Client: What is the target?

Consultant: An HD-GYP domain-containing protein from Bacillaceae, possibly just one domain of it. The site spans loops and neighboring helices.

Client: The target sequence is: MYFTIYCFTLFSNIENNGILDCVLYHHERFDGRGYPNQLKGNDIPLSARIIAIVDSYDAMTSKRLYRNEFTKEEALNEIKKHKGTQFDPEIAEVFINIIGEELTFH
The starting antibody Fv is: VH: EVQLVQSGAEVKKPGSSVKVSCKASGYTFTDANINWVRQAPGQGLEWMGEIAPKYDQTFYAQKFQGRVTITADKSTSTAYMELSSLRSEDTAVYYCARSGPPYLSNDAMDYWGQGTTVTVSS VL: DIQMTQSPSSLSASVGDRVTITCRISENIYYALAWYQQKPGKAPKLLIYAADDLEDGVPSRFSGSGSGTDFTLTISSLQPEDFATYYCQHWSGNPLTFGQGTKLEIK

Predicted structure:
């Protein structure tokens, strides 16, 4: 549910291909060990690379049936730990900096 | 509670094949990957490949490409590794090991099977 | 090809000693490194994942540090049960590889 809403909300006004790419490839890994097509690096559509990080952050900071929720700081540390493997390291760094600044102004 | 239970020891002749099973329990089989790692007597650990059962997607170390086949049966929560054209240097203990789920994965191997000794002798 | 160099290959130490083992990687792997302990006749046991995260149930005398290309496993005060072989392992790219191992022996 939330994944489809994120794809639609973020990319509906920019490119229709962005929505399809996000849905199809958001489980691709930056290192090429993902699904369904084992796309690597920048071969993964930009929308999918962005949503992979956002979806993982939301999943970590939300209560789920099978695990304890993370604090925001813990979730950012996990994203940092997966730079260059699961996540695009440049997009991950930008995401960490944006959310980190948000936590500082609380 | 997470367990990986492997099939028993095997003695094989050069040129034959071996198929080792790894039955997983204590978690949802499609939520994690299964890796195969071998260790020759007195030697270190050697990664052979892995499977993501959710997508039936495999990755192989280049050294083993063409000789190893990794499969999974979701209905029995069992992974298999088959190594063909066996040579004496394939004598080793073969381990299966779980790594994290595809999407939030930690790729470290947190649970290991007990190992299966495969002896290749003429 | 990613090259890994684990050092030393063997080490003698006494109970109570502080021990460090290093793993050097030819490319930046960020945090994609784990440490394992293996005793004779047993499967490896995960100690540290993501460079410095301690696996549940592992004693706090074990710690990991480093990022990028240089990583260290430290045992702050050796216990008798710590005499084993230790391996580093990366998962940055394909193939995944293990270091050659460090055999830690009682002096």
């Amino acid at each position: 549910m939330y994944f489809t809403i994120y794809c639609f909300t973020l990319f509906s006004n920019i490119e229709n291909n962005g929505i399809l790419d996000c849905v199809l490839y958001h489980h691709e890994r930056f290192d090429g060990r993902g699904y369904p097509n084992q796309l690597k690096g920048n071969d993964i559509p930009l929308s999918a690379r962005i949503i992979a990080i956002v979806d993982s952050y939301d999943a970590m900071t939300s209560k789920r049936l099978y695990r304890n929720e993370f604090t925001k700081e813990e979730a950012l540390n996990e994203i940092k730990k997966h730079k260059g493997t699961q996540f695009d390291p440049e997009i991950a760094e930008v995401f960490i900096n944006i959310i980190g600044e948000e936590l500082t102004f609380h | 509670e997470v367990q990986l239970v492997q099939s028993g020891a095997e003695v094989k002749k050069p040129g034959s094949s071996v198929k080792v099973s790894c039955k997983a329990s204590g978690y949802t089989f499609t939520d994690a990957n299964i890796n195969w790692v071998r260790q020759a007597p007195g030697q270190g650990l050697e990664w052979m490949g892995e499977i993501a059962p959710k997508y039936d997607q495999t990755f192989y170390a280049q050294k083993f490409q063409g000789r190893v086949t990794i499969t999974a049966d979701k209905s029995t929560s069992t992974a298999y590794m088959e190594l063909s054209s066996l040579r004496s240097e394939d004598t080793a203990v073969y381990y299966c090991a779980r790594s994290g789920p595809p999407y939030l994965s930690n790729d470290a191997m947190d649970y290991w099977g007990q190992g299966t000794t495969v002896t290749v002798s003429s | 090809d990613i090259q890994m160099t684990q050092s030393p290959s063997s080490l003698s130490a006494s109970v109570g000693d502080r021990v460090t083992i290093t793993c050097r990687i030819s490319e930046n792997i960020y945090y994609a490194l784990a440490w394992y302990q293996q005793k004779p006749g047993k499967a490896p046991k995960l100690l540290i994942y993501a460079a410095d995260d301690l696996e549940d149930g592992v004693p706090s005398r074990f710690s990991g540090s480093g990022s990028g290309t240089d990583f260290t496993l430290t045992i702050s005060s050796l216990q008798p049960e710590d005499f084993a072989t230790y391996y580093c392992q990366h998962w940055s790219g394909n193939p995944l590889t293990f270091g050659q191992g460090t055999k830690l022996e009682i002096k």

Consultant: I number the heavy chain (HC) and light chain (LC) sequentially. Nothing here has been made or assayed, so structures and outcomes alike are predictions. Each mutant is compared with the reference, the best design so far.

Client: Would HC P53L with HC Y103F mature affinity?

Consultant: Yes, by prediction, so this becomes the reference. HC 53 has no lasting target contact either way. In CDR-H3, Y103 brushes target S56, A59 and Q86, while F103 brushes R67. Such faint contacts don't explain the gain or assign the credit.

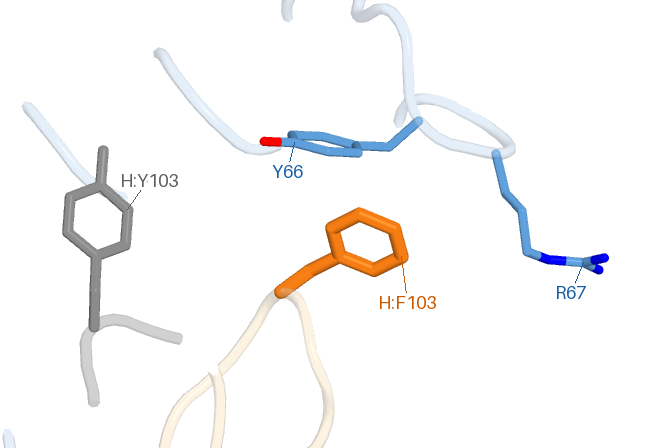
HC Y103F near target Y66 and R67, with the old side chain gray, the new orange and target residues blue. Only one of the repeated predictions is pictured each time, with dashes for its possible hydrogen bonds; only those that persist from model to model count as bonds in the text.

Client: Would HC D107E with LC Y30Q bind weaker or stronger?

Consultant: Weaker, the prediction says. HC 107 loses its salt bridge to target R33. LC 30 trades ring packing against target K83, G84 and P89 for a hydrogen bond to the K83 backbone and contact with T85. The pose also shifts, and either substitution could be responsible.

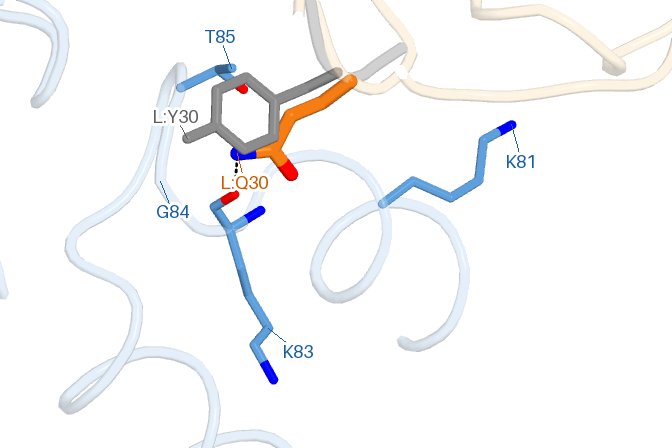
LC Y30Q near target K81, K83, G84 and T85.

Client: With LC W91Y, should we expect improvement?

Consultant: Yes, improvement is expected, and it joins the reference. The CDR-L3 tryptophan rests against target T85, while tyrosine only grazes D31, R33 and T85. A smaller ring may fit better, though the contacts don't show why.

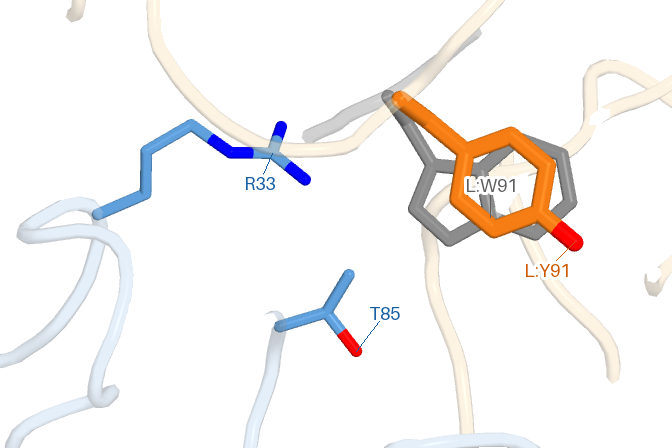
LC W91Y near target R33 and T85.

Client: In which direction does HC N106S push binding?

Consultant: Nowhere; predicted binding stays put, as does the reference. Asparagine has no stable contact and serine only skims target H82, so little seems at stake.

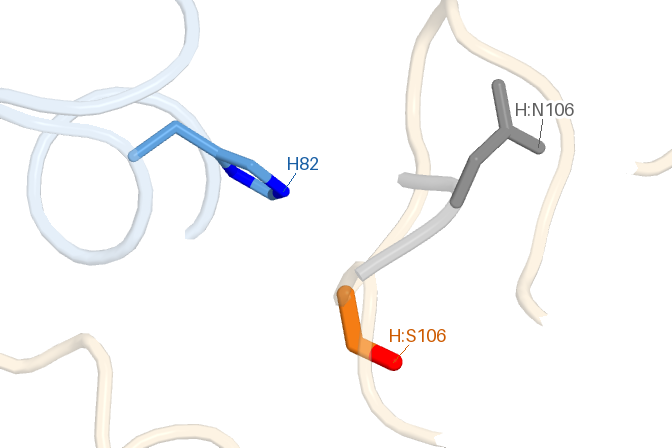
HC N106S near target H82.

Client: Should LC A32V go into the maturation round?

Consultant: No; it seems to undermine predicted binding severely. Alanine in CDR-L1 lightly touches target T85. With valine there is no reliable pose, so crowding by the branched side chain is only a guess.

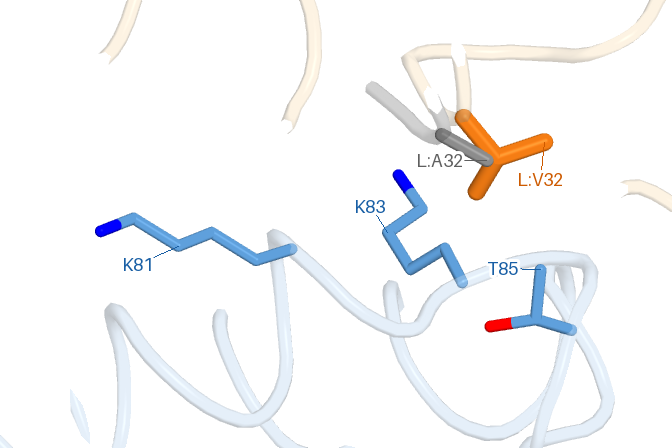
LC A32V near target K81, K83 and T85, in an uncertain pose.

Client: Is LC Y91E an improvement or a regression?

Consultant: A predicted regression. Tyrosine's light contacts with target D31, R33 and T85 vanish, and glutamate forms no salt bridge with R33. The position may prefer a ring to a negative charge near target D31.

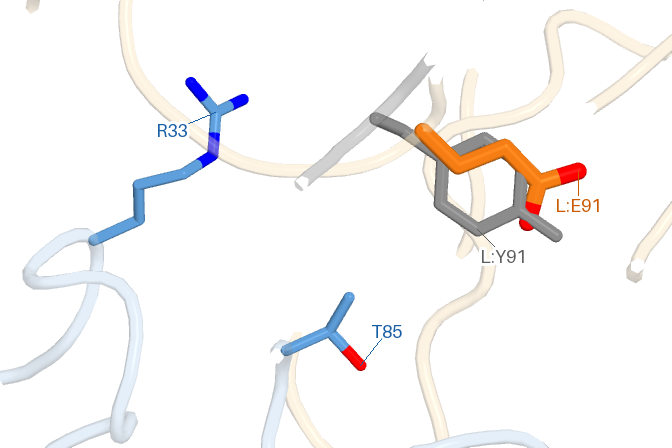
LC Y91E near target R33 and T85.

Client: Would LC Y30R with LC A50E mature affinity?

Consultant: No, it sharply erodes predicted affinity. Arginine leaves target K83, G84 and P89 for T85. Glutamate keeps the backbone hydrogen bond to target K81 but lies against H82. The pose shifts, breaking HC E50's salt bridge to target R33 and HC F59's packing, which may explain the size of the loss.

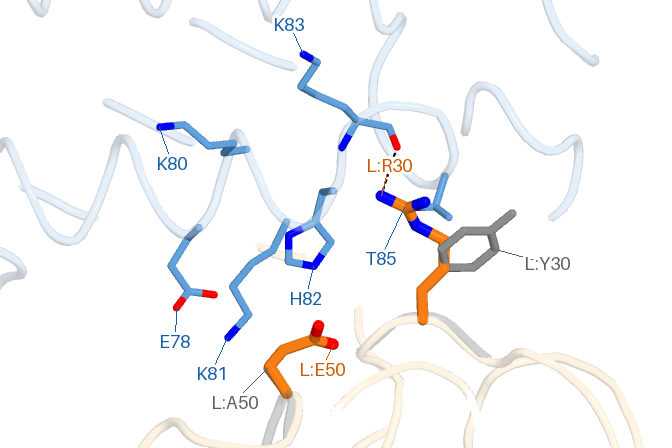
LC Y30R and A50E near target E78, K80, K81, H82, K83 and T85.

Client: Would LC Y30W with LC Y31L bind weaker or stronger?

Consultant: Most likely weaker, as modelled. Tryptophan keeps the contacts with target K83, G84 and P89. Leucine holds target K81 but loses K80, and LC A50 lets go of K81. That points toward LC 31, without isolating it.

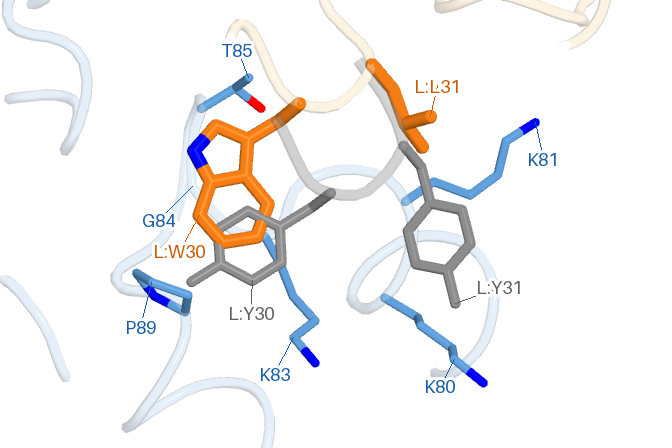
LC Y30W and Y31L near target K80, K81, K83, G84, T85 and P89.

Client: Should we expect improvement from LC D53N with LC G93R?

Consultant: No, expect a steep decline. In CDR-L2, a salt bridge to target K81 becomes a neutral hydrogen bond. Glycine grazes target D31 and R33, while arginine grazes only D31. Lost charge pairing or added bulk could be the cause.

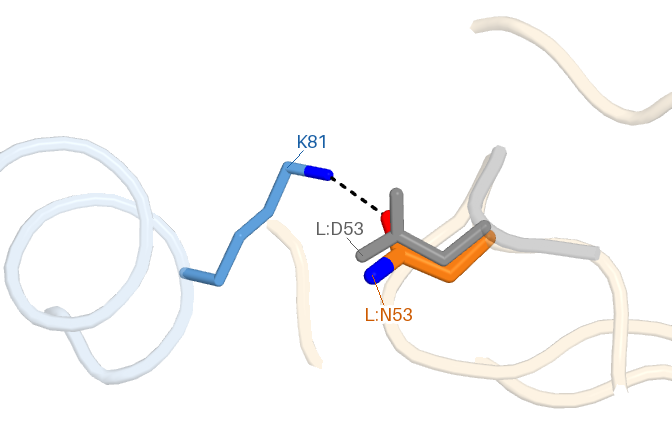
LC D53N near target K81.

Client: Which way does HC F103L with LC Y31D push binding?

Consultant: Far downward, in the prediction. HC 103 moves from target A59 to Y66. LC 31 loses target K80 and K81 despite its new negative charge, and LC A50's hydrogen bond to K81 goes too. Tyrosine's ring may suit the lysines' long carbon chains better, but the substitutions aren't separated.

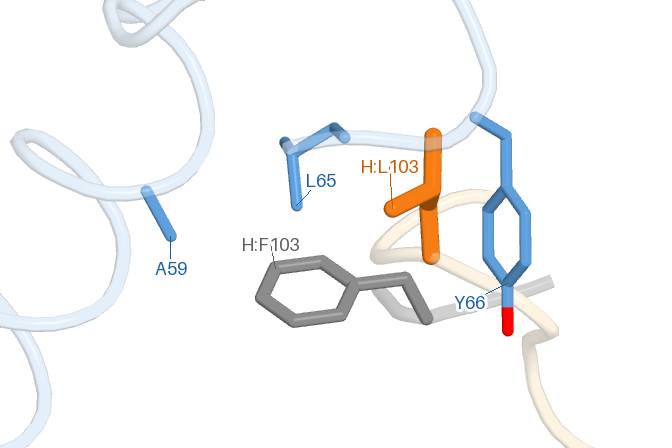
HC F103L near target A59, L65 and Y66.

Client: Should LC Y91F with LC G93L go into the round?

Consultant: No; the pair appears to weaken modelled binding. Both positions lose their light touch on target R33, and leucine now brushes K40. The missing hydroxyl or the bulk replacing glycine could matter.

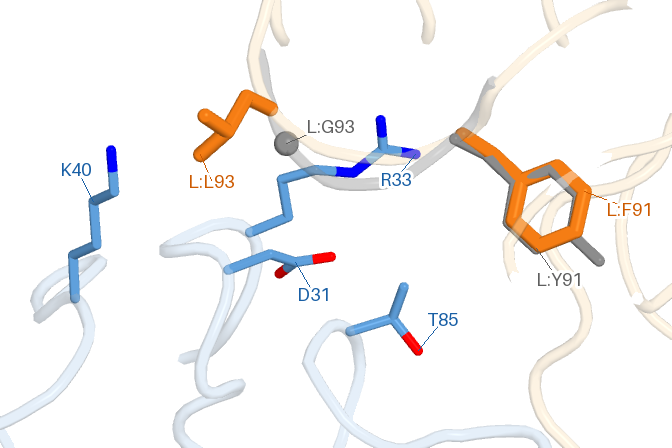
LC Y91F and G93L near target D31, R33, K40 and T85.

Client: Is HC P102K with LC S92I an improvement or a regression?

Consultant: A predicted improvement, and the new reference. HC 102 has no lasting contact either way. Isoleucine sits snugly against target G84 and T85, which serine only skims. New backbone hydrogen bonds link LC Y91 to target R33, and LC G93 to target D31 and R33. Isoleucine may steady CDR-L3, though lysine could help indirectly.

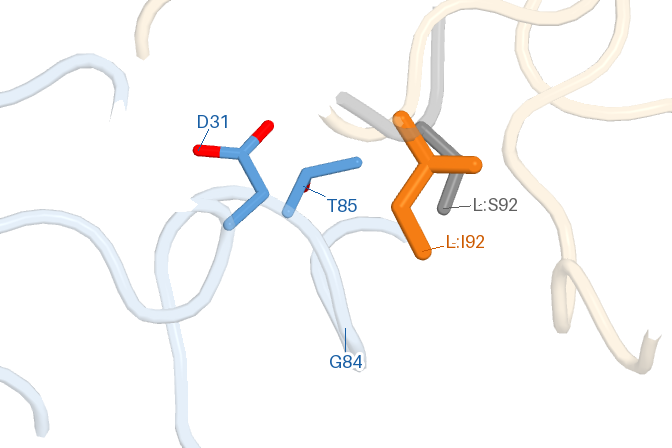
LC S92I near target D31, G84 and T85.

Client: Would HC F59N count as affinity-maturing?

Consultant: No, predicted affinity stays flat, so phenylalanine remains. In CDR-H2, ring packing against target R33 and Q38 gives way to a hydrogen bond with Q38, apparently an even trade.

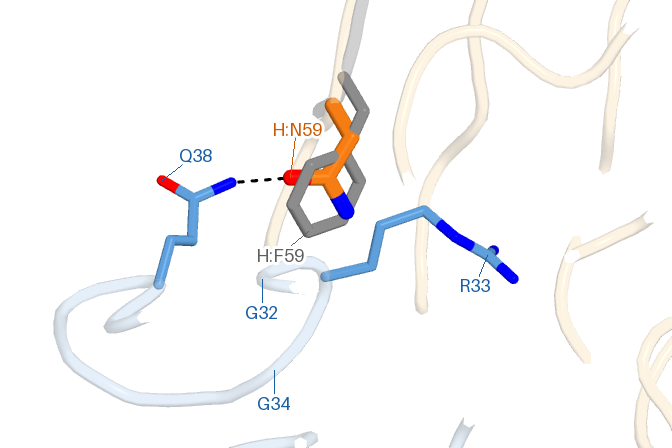
HC F59N near target G32, R33, G34 and Q38.

Client: Would HC D107Y with LC Y31Q bind weaker or stronger?

Consultant: Weaker, by prediction. Aspartate, though close to the like-charged target D31, forms salt bridges with R29 and R33; tyrosine merely leans on R29. Glutamine keeps target K81 but loses K80. Either loss could account for it.

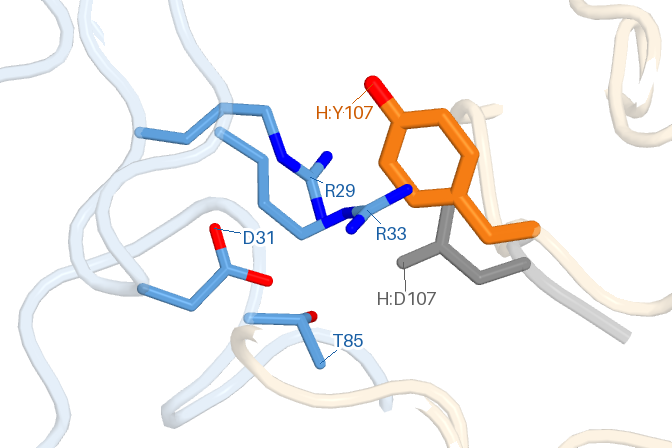
HC D107Y near target R29, D31, R33 and T85.

Client: Should HC T58V with HC F59Y improve the binder?

Consultant: No, expect no meaningful change; the reference stands. Valine grazes target Q38, where threonine has no stable contact. Tyrosine keeps the ring's packing and adds hydrogen bonds to the target R33 and G34 backbone, perhaps only replacing bonds to water.

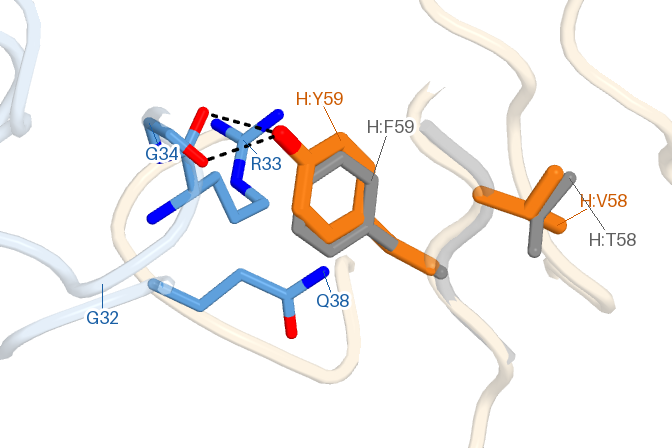
HC F59Y and T58V near target G32, R33, G34 and Q38.

Client: In which direction does LC Y30T push binding?

Consultant: Downward, as computed. Threonine touches target K83 and hydrogen-bonds to its backbone, but loses G84 and P89. As a lone substitution, it suggests that the ring's broad coverage is worth more than that bond.

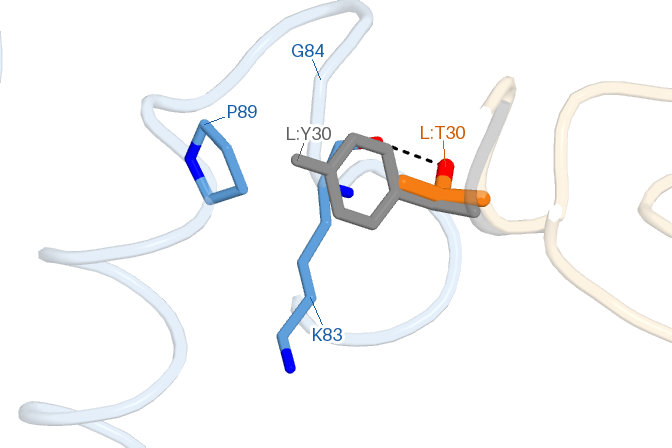
LC Y30T near target K83, G84 and P89.

Client: Should HC S105T with LC A50Y go into the round?

Consultant: No; predicted binding suffers. Threonine keeps the backbone hydrogen bond to target H82 and adds a bond to Q86. Tyrosine gains packing and a hydrogen bond with H82, but the backbone bond to target K81 disappears, as does LC Y91's to R33. Those losses may outweigh the additions.

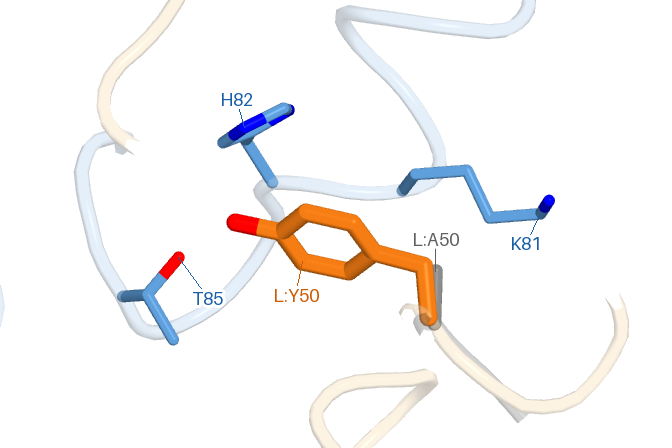
LC A50Y near target K81, H82 and T85.

Client: Is LC D52N with LC I92M an improvement or a regression?

Consultant: Neither; it is predicted to perform on par and isn't kept. LC 52's salt bridge to target K81 becomes a hydrogen bond, while methionine covers target G84 and T85 as isoleucine does. Both positions seem to allow some latitude.

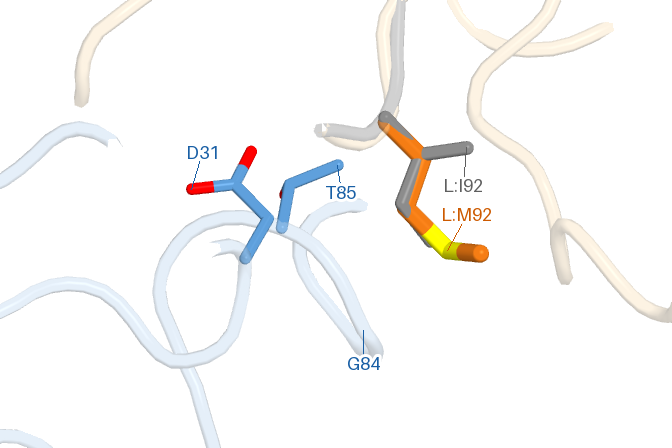
LC I92M near target D31, G84 and T85.

Client: Which design is best overall?

Consultant: The one carrying HC P53L, P102K and Y103F with LC W91Y and S92I. It is predicted to bind far better than the start, with a confidently modelled interface: VH: EVQLVQSGAEVKKPGSSVKVSCKASGYTFTDANINWVRQAPGQGLEWMGEIALKYDQTFYAQKFQGRVTITADKSTSTAYMELSSLRSEDTAVYYCARSGPKFLSNDAMDYWGQGTTVTVSS VL: DIQMTQSPSSLSASVGDRVTITCRISENIYYALAWYQQKPGKAPKLLIYAADDLEDGVPSRFSGSGSGTDFTLTISSLQPEDFATYYCQHYIGNPLTFGQGTKLEIK

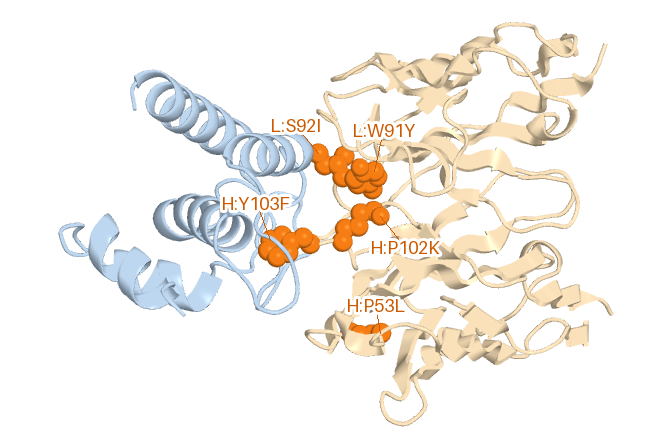
The final complex, with the target pale blue, the binder pale orange and changed side chains as orange spheres.

Client: So what does this target want?

Consultant: The predictions favor acids facing its basic residues: HC E50 at target R33, HC D107 at target R29 and R33, and LC D53 at target K81, where LC D52 seems more dispensable.

They favor tyrosines at LC 30, over target K83, G84 and P89, and at LC 31, along target K80 and K81. In CDR-L3 they favor Y91, a hydrophobic residue at 92 against target G84 and T85, and G93, with the loop's backbone bonding to target D31 and R33. HC F103 and L104 supply nonpolar packing around target M60, while HC 59 accepts a ring or asparagine.

They argue against valine at LC 32, glutamate at LC 91 and trading the LC 30 ring for a hydrogen bond. Enlarging LC A50 or G93, or replacing LC Y31, HC D107 or LC D53, also looks unfavorable, though that evidence comes only from paired substitutions.